Fitting a nanobody to a strand and a helix

How does a binder grip a surface that is partly oily and partly polar? This site on the molybdopterin synthase sulfur carrier subunit from a Chloroflexota bacterium sets hydrophobic side chains between a strand and a helix, bordered by acidic residues and backbone groups that need hydrogen bonds from water or a partner.

The target sequence is: MFSVKIIFFSILREKLNLREIFIECEKNTTLIQAIEILQKQIDIADYDLKSCMFAVNQKYVENSYILNENDEIAVIPPVSGGSNIIE

The starting nanobody is: QLQLVESGGGLVQAGGSLRLSCTASGRAVIMGWFRQGPGKEREFVARINVYNGSTYYADSVKGRFTISRDNAKNTLYLQMNSLKSEDTAVYYCAASRYLSVSPNVIYDSWGKGTRVTVSS

In silico complex, binder last:
Amino acid sequence: MFSVKIIFFSILREKLNLREIFIECEKNTTLIQAIEILQKQIDIADYDLKSCMFAVNQKYVENSYILNENDEIAVIPPVSGGSNIIE
Amino acid sequence: QLQLVESGGGLVQAGGSLRLSCTASGRAVIMGWFRQGPGKEREFVARINVYNGSTYYADSVKGRFTISRDNAKNTLYLQMNSLKSEDTAVYYCAASRYLSVSPNVIYDSWGKGTRVTVSS
Repeated sequence: MFSVKIIFFSILREKLNLREIFIECEKNTTLIQAIEILQKQIDIADYDLKSCMFAVNQKYVENSYILNENDEIAVIPPVSGGSNIIE
Repeated sequence: QLQLVESGGGLVQAGGSLRLSCTASGRAVIMGWFRQGPGKEREFVARINVYNGSTYYADSVKGRFTISRDNAKNTLYLQMNSLKSEDTAVYYCAASRYLSVSPNVIYDSWGKGTRVTVSS
């Protein structure tokens, strides 16, 4: 088991009233698997996190990215249009 | 780290009821109650997921205790009914910003506790 950090921005941060959380993962957990854990345990009613883009350690990645200990995952909503959400 | 402040402890007769409260300085994903009886180690009592409302109880309190939360006030409750002398303990509020596929939750914030004494 290892931990990764999920960082919320803009609308997600406001809806959740949370800046960040941690997810404990098993070895070889992919990004999309971690997002599924998040989606199941944080019921964000009208929001599908699987449709977001993700940056891991400030780099965009595919959903199949295999997580490493202490990775920081930024969740970028699909309607963000703006290129500066991560910053 | 969240600041957590418990209240509502006191002396109650066996068979009686008591309601504990915990106010939090901010939001967590999981909140829960633990207790430590005389000469015993701290043990899990109950937890609630702040977002989806799911609850989980230790077998020793299932059916007698109810965990709940007031979202507007950032306040956690533990309703304790049918109290037994074995429920005598210091009760601690705990909070977590961790999610896991494991049933074990990592609690990263703790209150100072409130004492409950159940007299026979």

Numbering runs sequentially along each chain and follows no antibody scheme. Every structure and outcome here is a computed view of the interface, not a laboratory measurement.

At the start, binder R97 and L99 form backbone hydrogen bonds with the target strand at F22 and E24. Binder V29 and Y51 cover a hydrophobic patch of target L16, L18, I21 and I42, while binder N49 and N52 bond to the helix backbone. Each trial changes the baseline, the best design so far.

What happens to binding if we go with L99I + I106R? Prediction: it improves. Binder I99 keeps the backbone bonds and trades target I42 for I23 and I37, between strand and helix. Binder R106 forms a salt bridge with target E24, where isoleucine only packed. Either change could be responsible, and both enter the baseline.

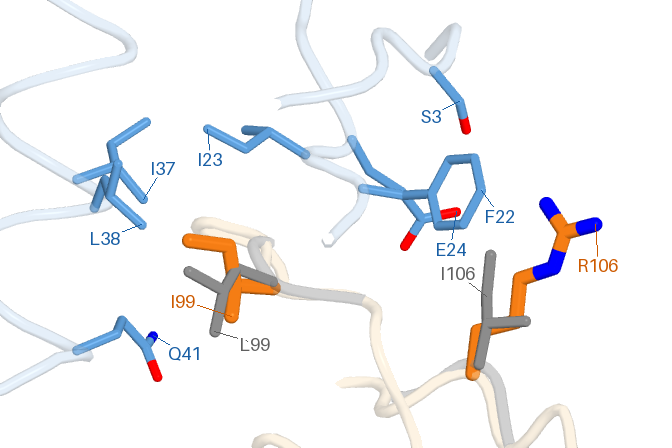
L99I + I106R near target I23, E24 and I37, with old side chains gray, new ones orange and target residues blue. In every panel, a dashed line is a polar contact in that particular model; the text follows the consensus of the predictions, so the two can differ.

Is R106K an upgrade over the baseline? Prediction: no, it's a sideways move. Lysine keeps the positive charge but only grazes target E24, which suggests that the salt bridge contributes little. The baseline keeps arginine.

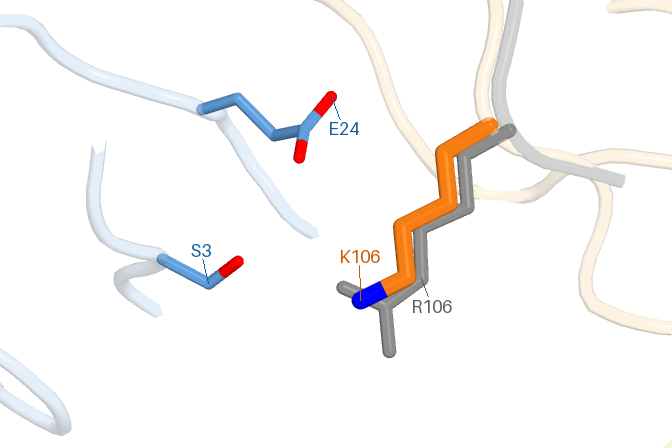
R106K beside target S3 and E24.

Should we expect R97L to boost binding? Prediction: yes, a boost is likely. The binder gives up a salt bridge to target E20 and packing against F22, keeping the backbone bond to F22. These losses do not explain the gain, though leucine may be easier than arginine to draw out of water. R97L joins the baseline.

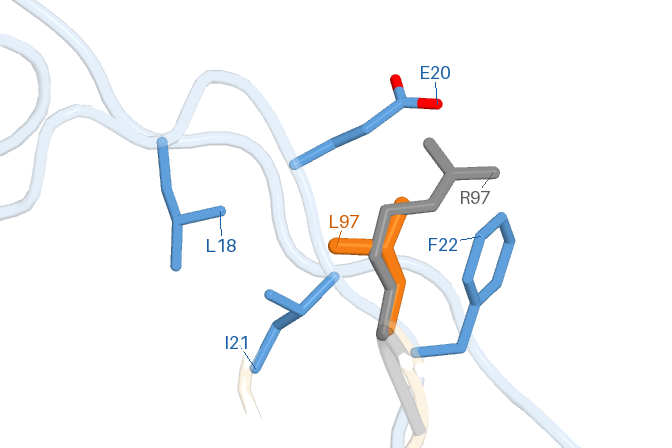
R97L near target E20, I21 and F22.

Does Y98S + I99L leave binding better or worse? Prediction: far worse. Binder Y98 lies against target F22 and E24 in the baseline, and binder I99 sits between strand and helix. With both replaced, the nanobody has no reliable placement, and this trial cannot divide the blame.

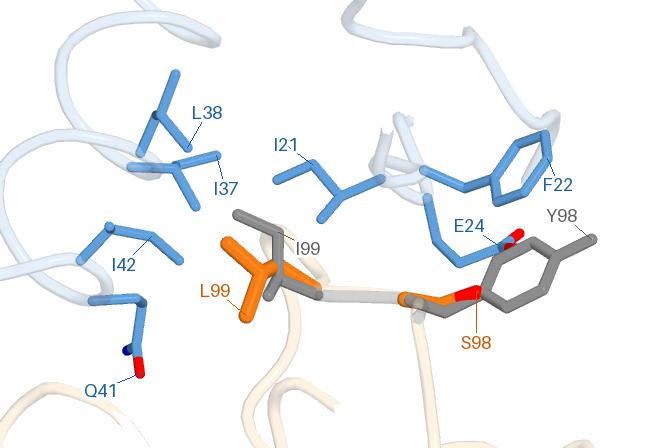
Y98S + I99L among target F22, E24, I37 and L38.

If we built Y51E + S100N, would it beat the baseline? Prediction: probably not; it would fall short. Glutamate loses tyrosine's contacts with target L16 and L18 and, despite bonding to the backbone of target D43, brings two negative charges close together. Binder N49 and N52 also lose their bonds to the helix. Binder N100 gains hydrogen bonds to target E24 and Q41, apparently without making up the difference.

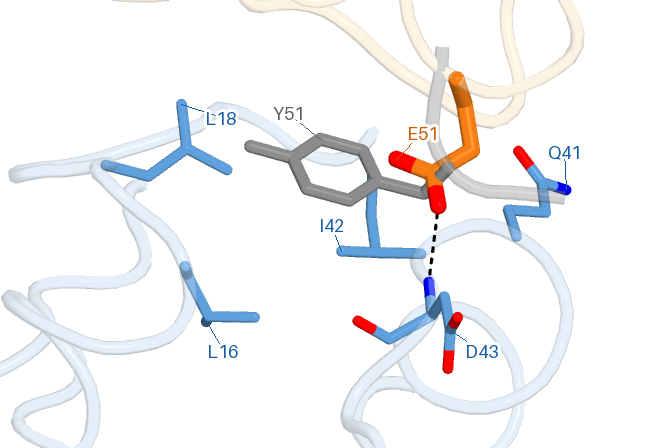
Y51E near target L16, L18, I42 and D43.

What does I99F do to binding? Prediction: it gets much weaker. Phenylalanine keeps the backbone bonds but exchanges target I23 and I37 for I42, which binder V29 no longer touches. The ring probably fits this groove poorly, hydrophobic though it is.

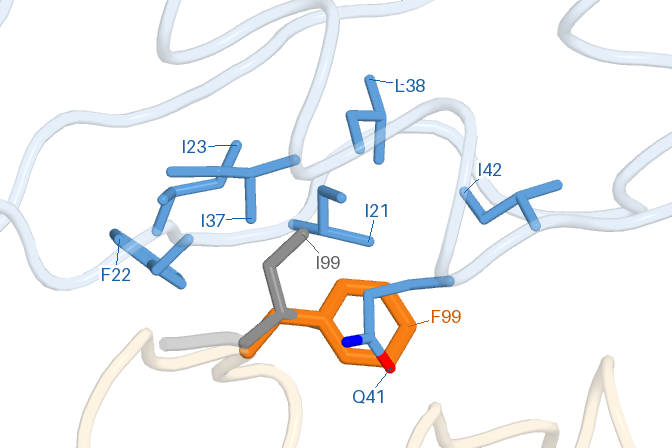
I99F among target I21, I23, I37 and I42.

Is V29T + S100L an upgrade? Prediction: no, it's a steep downgrade. In the baseline, binder V29 rests on target I21 and I42, while binder S100 makes only glancing contact. The variant finds no convincing position. A hydroxyl on an oily patch or extra bulk in the loop could each be the cause.

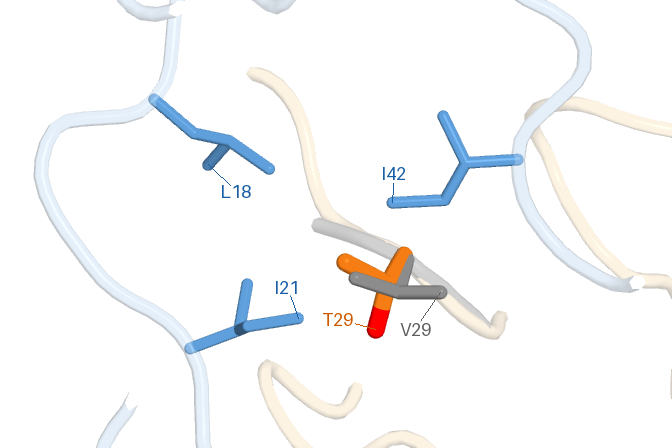
V29T beside target L18, I21 and I42.

Should we expect a boost from V29A? Prediction: no, expect a sharp decline. No dependable complex emerges. Alanine is probably too short to replace valine against target I21 and I42, so even a small contact may matter greatly.

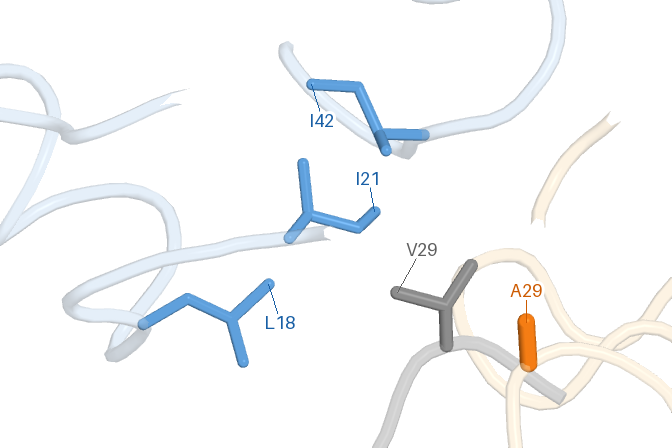
V29A with target L18, I21 and I42.

Is binding better or worse with Y51W + R106L? Prediction: far worse. The baseline's Y51 both covers the hydrophobic patch and bonds to the backbone of target L16, while its R106 now simply packs against target E24. Tryptophan is larger and lacks the hydroxyl, and leucine removes a charge, but the variant's placement is too uncertain to show which matters.

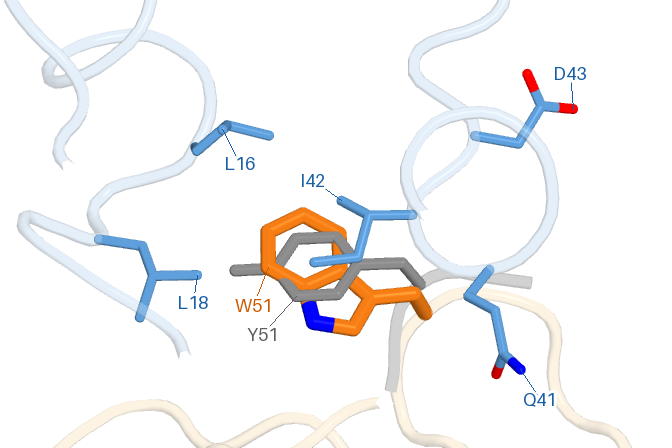
Y51W near target L16, L18 and I42.

Would a Y98A variant beat the baseline? Prediction: probably not; it would fall far short. Alanine still touches target F22 but loses E24, and binder N49 loses a hydrogen bond to target Q41. A methyl group seems a poor substitute for a broad ring lying over the strand.

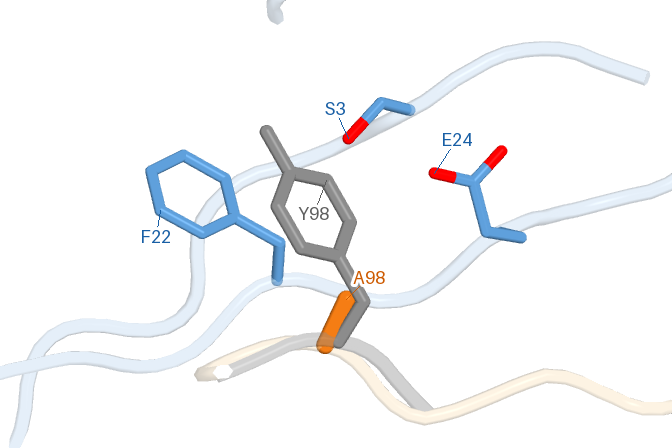
Y98A beside target S3, F22 and E24.

What happens if we go with L97S? Prediction: binding gets much weaker. Leucine's bond to target F22 uses backbone atoms that serine also has, yet the variant has no trustworthy fit. That contact cannot explain the result; perhaps the position needs the hydrocarbon length that leucine and arginine share.

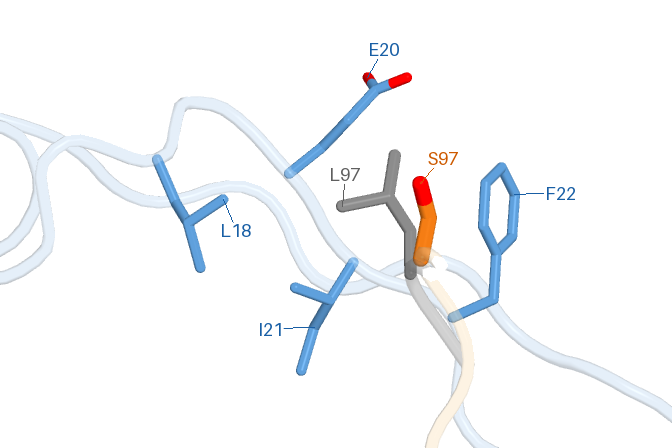
L97S near target E20, I21 and F22.

Is Y98G an upgrade over the baseline? Prediction: no, it's a large downgrade. Glycine has no side chain to lay on target F22 and E24, and the binding arrangement becomes uncertain. It may also loosen the stretch of backbone that pairs with the target strand.

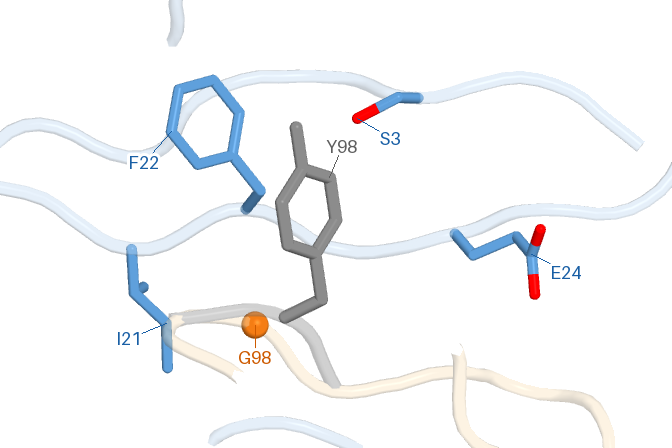
Y98G with target I21, F22 and E24.

Should we expect Y98S alone to boost binding? Prediction: no, expect a decline. Serine keeps target F22 and loses E24, which binder S100 picks up. The drop is milder than with alanine, so size is not the whole story. It is also milder than with Y98S + I99L, which suggests that isoleucine outperforms leucine at binder position 99.

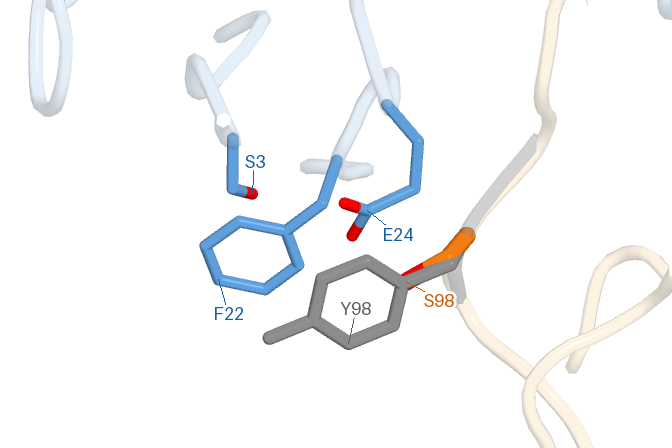
Y98S beside target S3, F22 and E24.

With Y51L + S100R, does the nanobody grip the target better or worse than the baseline does? Prediction: far worse. Leucine lacks the hydroxyl that tyrosine can offer the backbone of target L16, and arginine adds bulk where serine hardly meets the target. With no credible complex to inspect, either explanation remains possible.

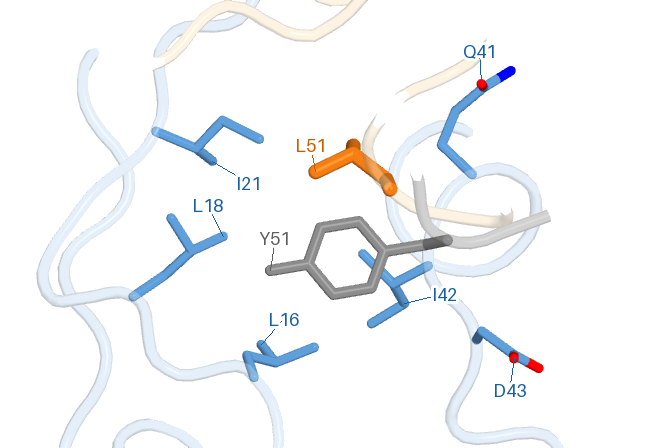
Y51L near target L16, L18 and I42.

If we built Y98M, would it outdo the baseline? Prediction: probably not; it would fall short. Methionine reaches target F22 and E24 as tyrosine does, and binder S100 even gains a hydrogen bond to that glutamate. Touching the same neighbors is apparently not enough, and a flat aromatic ring may pack better than a flexible chain.

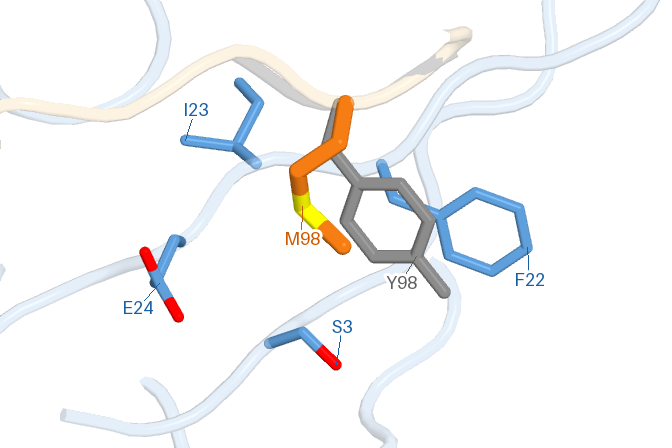
Y98M with target F22, I23 and E24.

What happens to binding with N52L + I99N? Prediction: it gets much weaker. The nanobody has no well-defined position on the target. Leucine's side chain cannot replace asparagine's hydrogen bond to the backbone of target K40, and I99N offers a polar amide to an oily groove. Both mismatches are plausible causes.

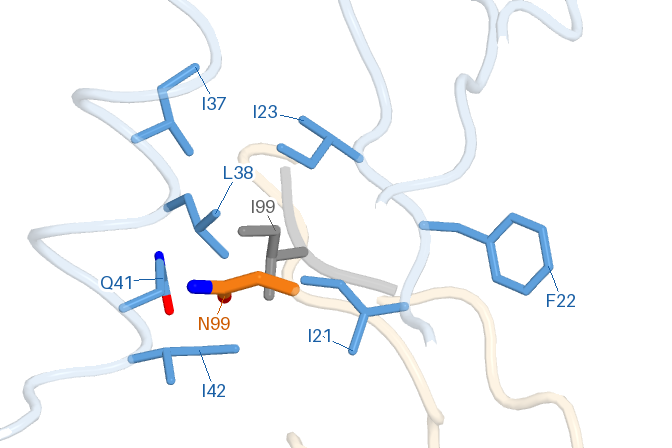
I99N, with the variant laid onto the earlier design's pose, among target I21, I23, I37 and L38.

Is I99W an upgrade? Prediction: no, it's a severe downgrade. Isoleucine nestles among target I21, I23, I37, L38 and Q41, whereas tryptophan yields no reliable complex. As with phenylalanine, the likely trouble is a ring too large for the space.

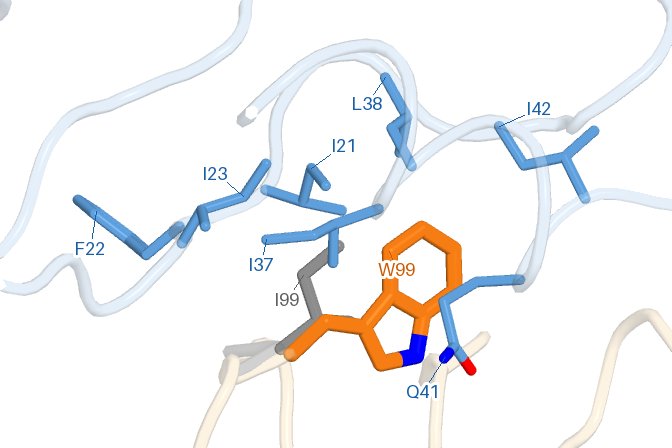
I99W among target I21, I23, I37, L38 and Q41.

Should we expect V101A to boost binding? Prediction: yes, a large boost is likely. Alanine keeps valine's contact with target I37 and drops the one with E26. Binder S100 now packs against target E24, and its backbone bonds to target Q41. Trimming an oily side chain beside an acid may let the loop settle more snugly. V101A joins the baseline.

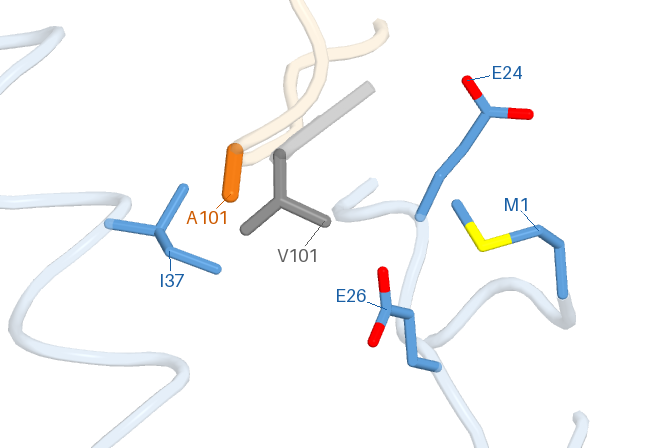
V101A near target E24, E26 and I37.

The best design of the series carries R97L + L99I + V101A + I106R and is predicted to bind far better than the start, with a confidently modelled interface.

Its sequence is: QLQLVESGGGLVQAGGSLRLSCTASGRAVIMGWFRQGPGKEREFVARINVYNGSTYYADSVKGRFTISRDNAKNTLYLQMNSLKSEDTAVYYCAASLYISASPNVRYDSWGKGTRVTVSS

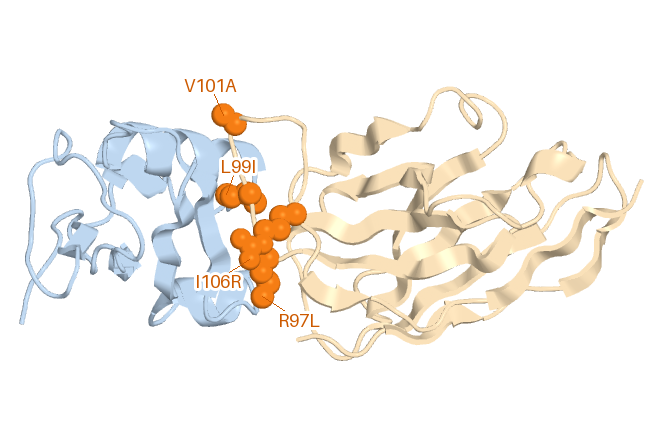
The final complex, with the target pale blue, the binder pale orange and side chains that differ from the start as orange spheres.

So what does this target want from a binder? The predictions favor a loop whose backbone pairs with the target strand at F22 and E24. On that loop they prefer leucine at 97, tyrosine at 98 to cover the strand, isoleucine at 99 to fill the groove beside the helix, and a small alanine at 101. Binder position 106 does about equally well with arginine or lysine.

Elsewhere they favor binder V29 on the hydrophobic patch. The best design also keeps its Y51 on that patch and its N49, N52 and S100 bonded to the helix, although no trial isolates those four. The predictions argue against aromatic rings at binder position 99, against shrinking 29 or 98, and against serine at 97. More tentatively, they discourage a polar side chain in the groove or a negative charge beside target D43.